Interviewer: The target is an archaeal peroxiredoxin: MGEKGISIVISTGTEEKMVMLGVLSQTAVNLGMPLRVFITGTAIPLFLKDGYTKQPVVPAGFEGFMKELREGLIKVKFQGWHELLQNSVKDGDAKVYACSLMSSALNLQKKDFDPIVEDIVGATNFMIQSAENQIIML

The starting design is an antibody Fv: VH: EVQLVQSGAEVKKPGSSVKVSCKASGGDFRKGAMSWVRQAPGQGLEWMGAIYLKSGRTNYAQKFQGRVTITADESTSTAYMELSSLRSEDTAVYYCARIVRRRYRLQYWGQGTLVTVSS VL: NFMLTQPHSVSESPGKTVTISCTRSSGSIGDNEVQWYQQRPGSAPTTVIYENSKRPSGVPDRFSGSIDSSSNSASLTISGLKTEDEADYYCQSSEELQIYLVFGGGTKLTVL

The two are predicted to dock like this:
């Protein structure tokens, strides 16, 4: 069968979580699984227009580690989370949505988001779309 | 049921290019990917590259990067592989093979196209 | 960027069992699923095992596949060997994120 999909809620915009979002998204598409992504919390700035070029959240006390991680990802030529997610949307049944509550709170409209974001939706709509999916919280 | 039918055998001179076609029938052409695999006489299978049929995005084996171009035409349900700057060691049977978006297996194979490179 | 190494040839008598190995050079054999293909002379390959151990419809249950993390290898086992099993056999695996397939060098099975 393999018609069951994966839903990913991404709520924290730290680099290691964005890396996992990219990896899991591409993996889901490569396995032929429908992918639905729900963007909320501190991940939202990274999905605004040109937001992927901005620095991810750096937790206090982890500045050195996050620098080391970034350097290591460059050394291994990691493709980057944004490119992986773009490819997922292009290559497969993958859709990316922004949280309506957070968008309203921040006075954001669809036009403010990176084109990768298909729409702004509420949690009810996302949960309905996710009814047959495994759900991953990042 | 997917069926893959390839173009006929070709004889080419060194330095030239070859373009092999692979026509798919059955199923949804846009689902999955099309791979190209070659086999030199008496040798094993060698993966050359693939194309994602929905997006047209490609990935090539390092050995063939710069010499191979894989394309697809949805309107005719046909994929193509072009190999340039041919050498005698490019003499091989060239197969197209279909990945239907599940587990990187090659589920459906074309019949193969013999390409002979000789002066 | 890994290699899959197979023995060049194996032989065994009808009715017996043969095992063909497929050893991964770097990374773990469990990182991605292993397929096995059978190829008879003059024909395109056909799948006999996918997802490490599953058989496509029409493949006899005397074909089985397994992986072993301790030896970093996959195995194709053919029991009750028949003369029609004489063929070349290839293992295949892939990279994790992009479609990038890797074949083993192939094993010629002779049924004596």
């Amino acid at each position: 069968m393999g018609e069951k999909g994966i839903s990913i809620v991404i709520s924290t915009g730290t680099e290691e979580k964005m890396v996992m979002l990219g990896v899991l998204s591409q993996t889901a598409v490569n396995l032929g699984m429908p992918l639905r992504v729900f963007i909320t919390g501190t991940a939202i700035p990274l999905f605004l227009k040109d937001g992927y070029t901005k620095q991810p959240v750096v937790p206090a006390g982890f500045e050195g580690f996050m620098k080391e991680l970034r350097e290591g990802l460059i050394k291994v030529k990691f493709q980057g989370w944004h490119e992986l997610l773009q490819n997922s949307v292009k290559d497969g049944d993958a859709k990316v949505y922004a949280c309506s509550l957070m968008s309203s709170a921040l006075n954001l409209q669809k036009k403010d988001f990176d084109p990768i974001v298909e729409d702004i939706v509420g949690a009810t709509n996302f949960m309905i779309q996710s009814a047959e999916n495994q759900i991953i919280m990042l | 049921e997917v069926q893959l039918v390839q173009s006929g055998a070709e004889v080419k001179k060194p330095g030239s290019s070859v373009k092999v076609s692979c026509k798919a029938s059955g199923g949804d052409f846009r689902k999955g990917a099309m791979s190209w695999v070659r086999q030199a006489p008496g040798q094993g299978l060698e993966w050359m590259g693939a194309i994602y049929l929905k997006s047209g995005r490609t990935n090539y084996a390092q050995k063939f990067q710069g010499r191979v171009t894989i394309t697809a035409d949805e309107s005719t349900s046909t994929a193509y592989m072009e190999l340039s700057s041919l050498r005698s060691e490019d003499t091989a049977v060239y197969y197209c093979a279909r990945i239907v978006r599940r587990r990187y297996r090659l589920q459906y194979w074309g019949q193969g196209t013999l390409v002979t490179v000789s002066s | 960027n890994f290699m899959l190494t197979q023995p060049h040839s194996v032989s065994e008598s009808p009715g017996k069992t043969v095992t063909i190995s497929c050893t991964r050079s770097s990374g773990s054999i469990g990182d991605n699923e292993v397929q096995w293909y059978q190829q008879r002379p003059g024909s395109a390959p056909t799948t006999v095992i996918y997802e490490n151990s599953k058989r496509p419809s029409g493949v006899p249950d005397r074909f089985s596949g397994s992986i072993d993390s301790s030896s970093n290898s996959a195995s194709l086992t053919i029991s009750g060997l028949k003369t029609e099993d004489e063929a070349d056999y290839y293992c295949q695996s892939s990279e994790e994120l992009q479609i990038y397939l890797v074949f083993g060098g192939g094993t010629k099975l002779t049924v004596l």

How does it sit?

Designer: All structures and outcomes here are computed, with no experiment behind them. HC and LC mark the binder's heavy and light chains, each numbered sequentially. CDR-H2 lies against the target from Asn87 to Gly92, where a helix runs into a loop. CDR-H3 meets target Glu3, Asn30 and Gly32, while CDR-L3 reaches target Val23, Asn30 and Gln79.

Interviewer: Would HC Lys54→Leu/Ser55→Trp be predicted to bind less well than the start?

Designer: HC Lys54 hydrogen-bonds to the backbone of target Gly92, and HC Ser55 rests on target Lys90 and hydrogen-bonds to Asp91. Yes, the variant is predicted to bind far less well, with no reliable placement on the target. Greasy side chains probably suit this polar patch poorly, though neither substitution can be blamed alone. The start remains our template, the design we build on.

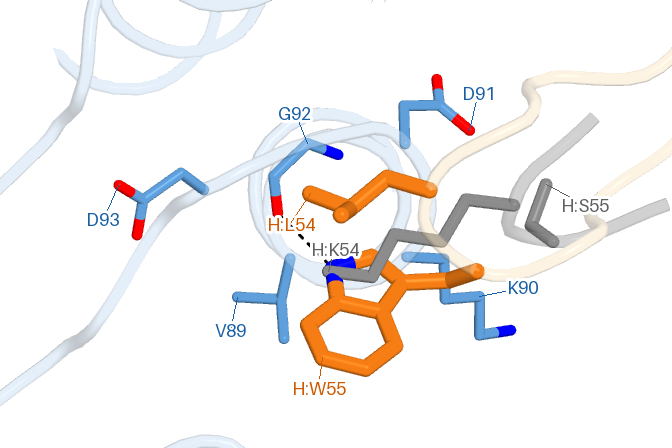
HC Lys54→Leu/Ser55→Trp beside target Val89 to Asp93, with old side chains gray, new ones orange and target residues blue. Each close-up shows one of several predicted models, with close polar atoms joined by dashes; the text follows the consensus of the predictions, so the two can differ.

Interviewer: Rate HC Arg103→Tyr/Tyr104→Phe as positive, negative or null for predicted affinity.

Designer: HC Arg103 only grazes target Asn30 and Leu31, while HC Tyr104 lies against Asn30 and hydrogen-bonds to it. Positive, the prediction says, so this becomes the template. HC Tyr103 makes a backbone-to-backbone hydrogen bond with target Asn30, HC Phe104 keeps the packing, and HC Arg102 settles against target Leu31. The old hydroxyl seems dispensable, but the credit belongs to the pair.

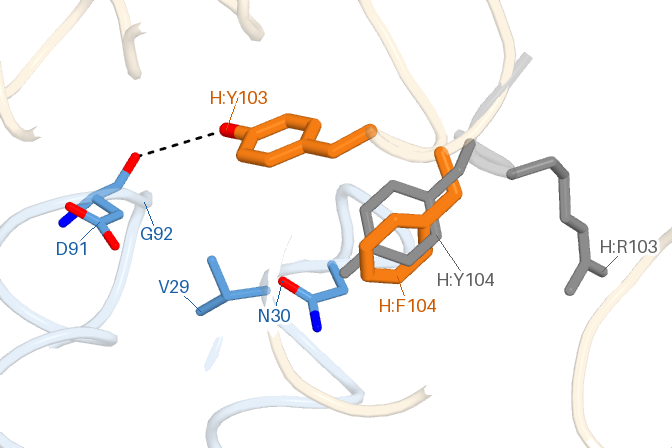
HC Arg103→Tyr/Tyr104→Phe near target Val29, Asn30, Asp91 and Gly92, with the old binder laid onto the new pose.

Interviewer: Would HC Arg102→Ser disrupt modelled binding?

Designer: The arginine leans on target Leu31. No, predicted binding looks undisturbed. Serine only brushes target Asn30 and Leu31, suggesting that the packing contributes little. The template stays.

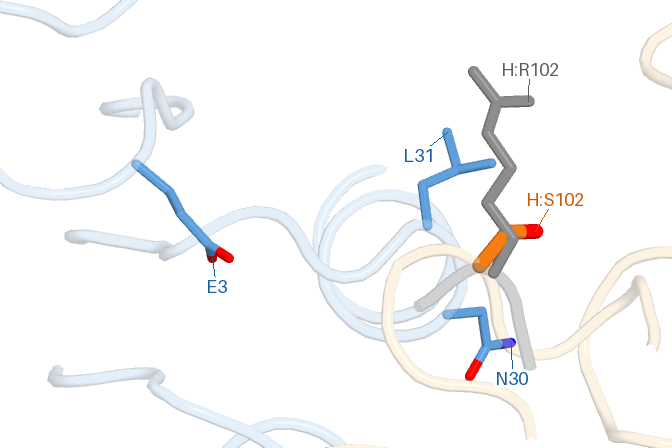
HC Arg102→Ser with target Glu3, Asn30 and Leu31.

Interviewer: Is HC Lys54→Ser expected to hold onto the target as well as before?

Designer: In this template, the lysine lies along target Asp91 and Gly92 and hydrogen-bonds to the Gly92 backbone. No, the variant is expected to hold less well, so lysine stays. Serine bonds to the backbone of target Asp91 instead, but is probably too short to replace the packing.

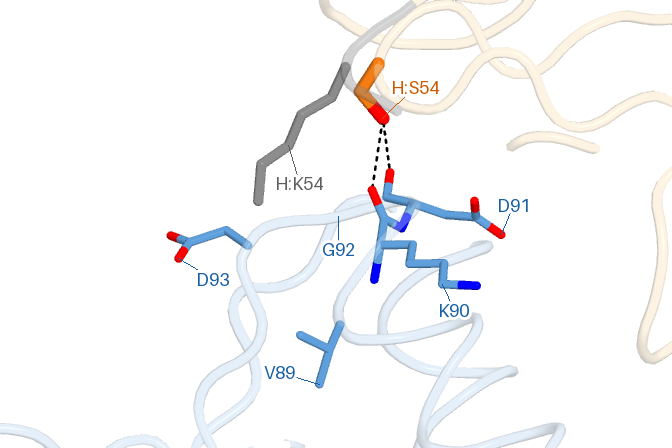
HC Lys54→Ser beside target Val89 to Asp93.

Interviewer: Would you keep HC Arg101→Met/Phe104→Thr or drop it?

Designer: HC Arg101 forms a salt bridge with target Glu3, and HC Phe104 rests on target Asn30. Either way; modelled binding hardly shifts, and the template stands. Methionine packs against target Glu3, while threonine makes no lasting contact. Neither the charge nor the ring appears essential, although the substitutions could offset each other.

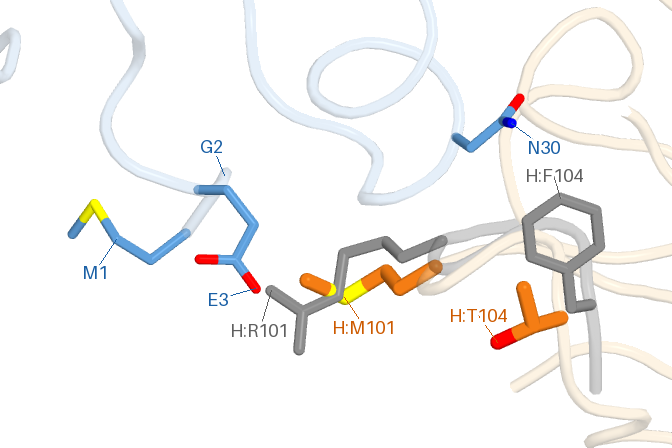
HC Arg101→Met/Phe104→Thr with target Met1, Gly2, Glu3 and Asn30.

Interviewer: Would HC Arg101→Tyr be expected to bind less well than the template?

Designer: That is the arginine paired with target Glu3. No, the variant is predicted to bind about as well. Tyrosine just skims target Asn30, Leu31 and Gly32. The salt bridge seems to add little, perhaps because water competes for both charges. The template is unchanged.

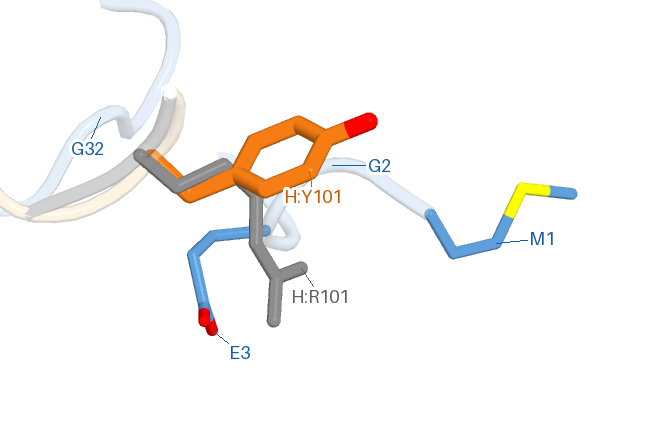
HC Arg101→Tyr with target Met1, Gly2, Glu3 and Gly32.

Interviewer: Is HC Arg102→Tyr positive, negative or null for computed affinity?

Designer: The arginine's partner is target Leu31. Null, by the prediction, so it isn't carried forward. Tyrosine rests on the same leucine. With arginine, serine and tyrosine faring alike, side-chain identity probably matters little here.

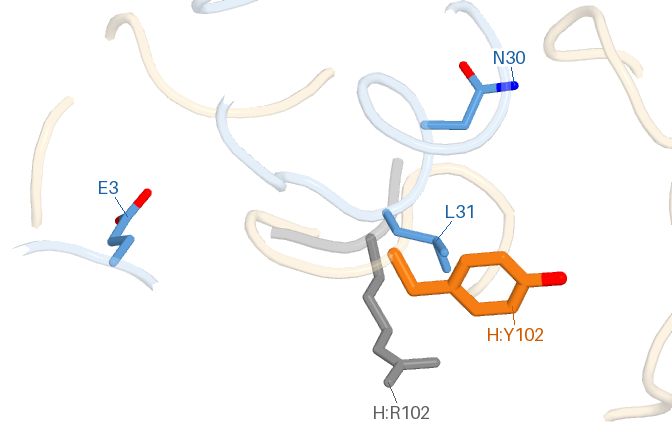
HC Arg102→Tyr with target Glu3, Asn30 and Leu31.

Interviewer: Would HC Tyr103→Gly disrupt computed binding?

Designer: The tyrosine's backbone hydrogen-bonds to that of target Asn30. No, the substitution enhances predicted binding and joins the template. Glycine itself only grazes target Asn30 and Leu31, but HC Arg102 trades its packing on Leu31 for a backbone-to-backbone hydrogen bond with it. Glycine allows backbone angles that other residues resist, which may let the loop fit better.

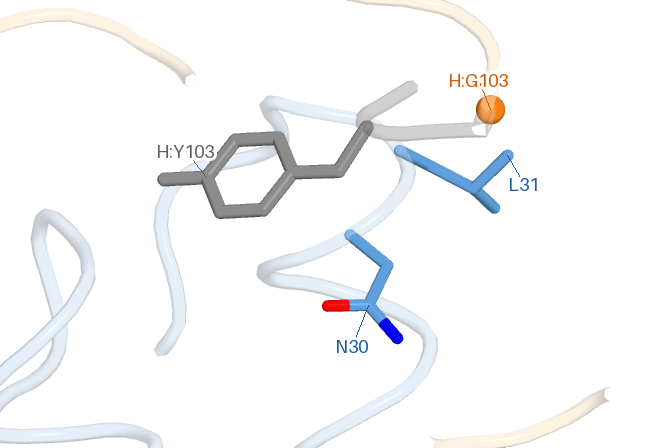
HC Tyr103→Gly near target Asn30 and Leu31, with the old binder laid onto the new pose.

Interviewer: Is LC Asn32→Thr expected to hold on as well as the template?

Designer: This CDR-L1 asparagine has no consistent contact with the target. Yes, about as well in the prediction. Threonine makes no steady contact either. A salt bridge appears between HC Arg101 and target Glu3 without evident benefit, so the template stays.

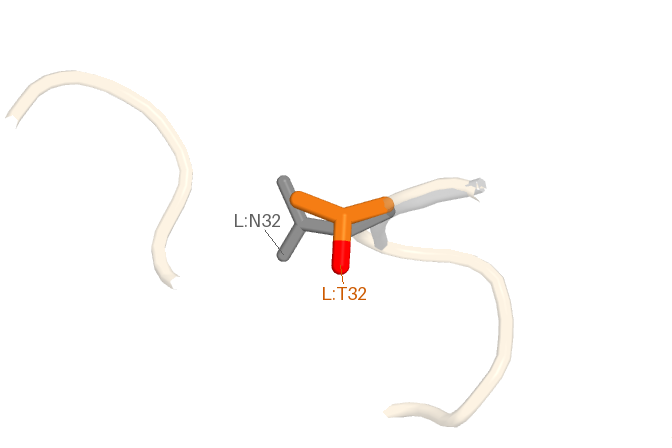
LC Asn32→Thr, with no target residue close enough to draw.

Interviewer: Would you keep or drop HC Tyr52→Phe?

Designer: The tyrosine hydrogen-bonds to target Asn30 and lies against target Asp91. Either way; computed binding is about the same, and tyrosine remains. Phenylalanine keeps the Asp91 packing without the hydrogen bond, while HC Lys54 loses its packing on target Gly92. The hydroxyl appears optional in this template.

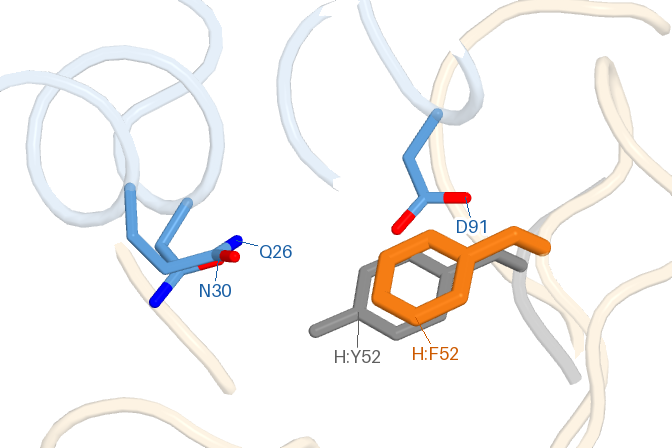
HC Tyr52→Phe with target Gln26, Asn30 and Asp91.

Interviewer: Would LC Ile99→Leu be predicted to bind less well?

Designer: This CDR-L3 isoleucine has no lasting partner on the target. No, the variant is predicted to bind better, and it becomes the template. Leucine has no steady contact either, but HC Lys31 now rests on target Gly32, HC Tyr52 hydrogen-bonds to target Gln26, and HC Arg101 pairs with target Glu3. Moving the side chain's branch point may adjust neighboring loops, though its own contacts don't explain the gain.

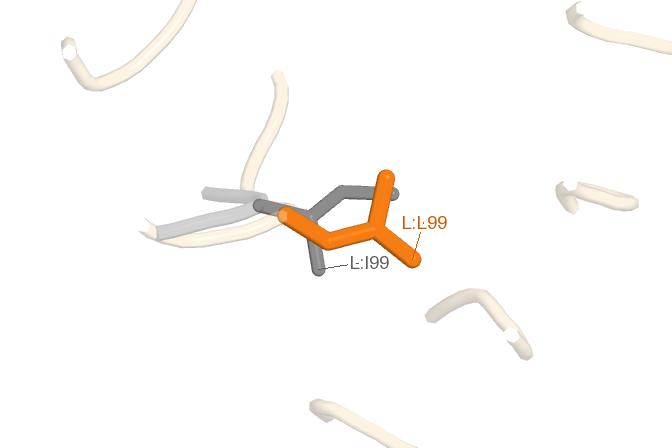
LC Ile99→Leu, with no target residue near enough to show.

Interviewer: How would you rate HC Gly103→Glu for modelled affinity?

Designer: The glycine lightly touches target Asn30 and Leu31. Strongly negative, by the prediction, so glycine stays. Glutamate finds no stable partner, and contacts vanish between HC Lys31 and target Gly32, HC Tyr52 and target Gln26, and HC Lys54 and the backbone of target Val89. Lost flexibility may contribute, as with tyrosine here, and a negative charge may also be unwelcome at a site containing target Glu3 and Asp91.

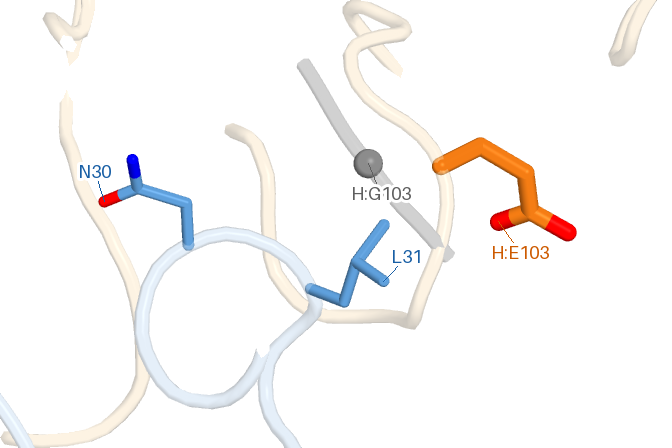
HC Gly103→Glu with target Asn30 and Leu31.

Interviewer: Would HC Arg57→Thr be expected to disrupt binding?

Designer: The arginine lies against target Asn87 and forms a salt bridge with Asp91. Yes, predicted binding is badly disrupted, and the template keeps arginine. Threonine hydrogen-bonds to target Lys90 and Asp91, and HC Ser55 gains packing on Asp91. Target Asn30 loses its hydrogen bonds to HC Tyr52 and LC Leu97, bonding instead to HC Gly103 and LC Glu96. These new contacts apparently cannot replace arginine's charge and reach.

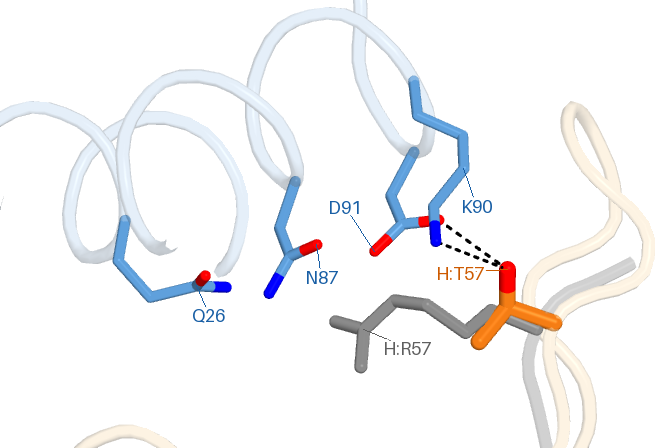
HC Arg57→Thr with target Gln26, Asn87, Lys90 and Asp91.

Interviewer: Is HC Lys54→Phe still expected to hold on as well?

Designer: The lysine now hydrogen-bonds to the backbones of target Val89 and Gly92 and packs against Asp91 and Gly92. No, the variant is predicted to hold far less well, and it is dropped. It settles into no dependable pose, so there are no new contacts to read. Probably the ring cannot replace an amine that donates hydrogen bonds to backbone carbonyls at a helix end.

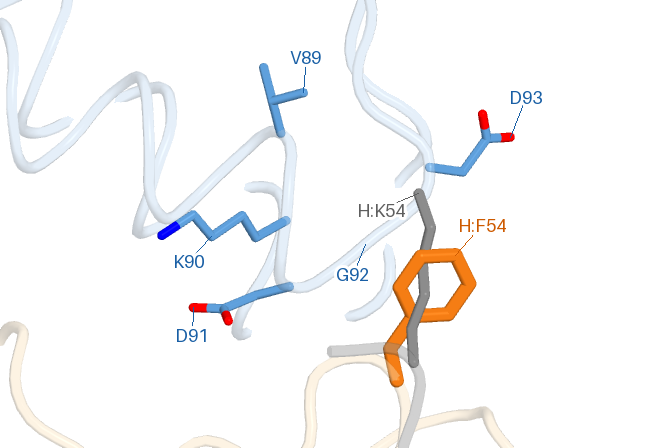
HC Lys54→Phe beside target Val89 to Asp93.

Interviewer: Which design comes out best overall?

Designer: The one carrying HC Arg103→Gly/Tyr104→Phe and LC Ile99→Leu. It is predicted to bind far better than the start, with a confidently modelled interface.

Its sequence is: VH: EVQLVQSGAEVKKPGSSVKVSCKASGGDFRKGAMSWVRQAPGQGLEWMGAIYLKSGRTNYAQKFQGRVTITADESTSTAYMELSSLRSEDTAVYYCARIVRRGFRLQYWGQGTLVTVSS VL: NFMLTQPHSVSESPGKTVTISCTRSSGSIGDNEVQWYQQRPGSAPTTVIYENSKRPSGVPDRFSGSIDSSSNSASLTISGLKTEDEADYYCQSSEELQLYLVFGGGTKLTVL

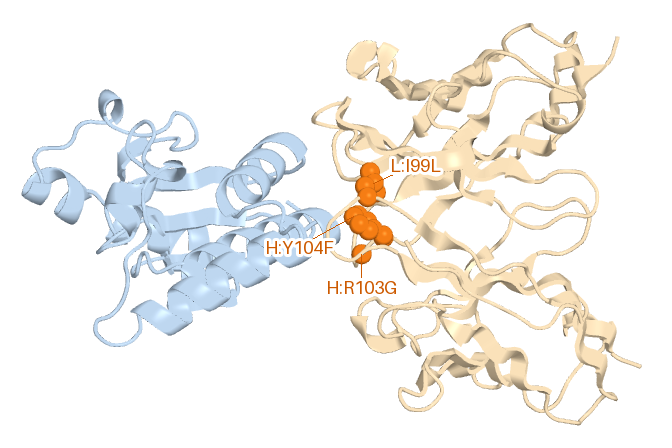
The whole final complex, with the target pale blue, the binder pale orange and side chains that differ from the start as orange spheres.

Interviewer: What does this target want from a binder?

Designer: The predictions favor long, positive side chains in CDR-H2: HC Lys54 for the target backbone at Val89 and Gly92, and HC Arg57 for target Asp91. Beside them, either tyrosine or phenylalanine serves at HC 52, and small, polar HC Ser55 is the cautious choice, though it is never varied alone.

Near target Asn30 and Leu31, they favor backbone fit, with glycine at HC 103, while HC 101 and 102 tolerate quite different side chains. Leucine at LC 99 seems to help indirectly. LC Leu97 supplies packing against target Val23, Gln26 and Leu84, although no substitution tests its importance. The predictions argue against shortening HC 54 or making it hydrophobic, trading HC Arg57 for a short neutral residue, and placing glutamate at HC 103.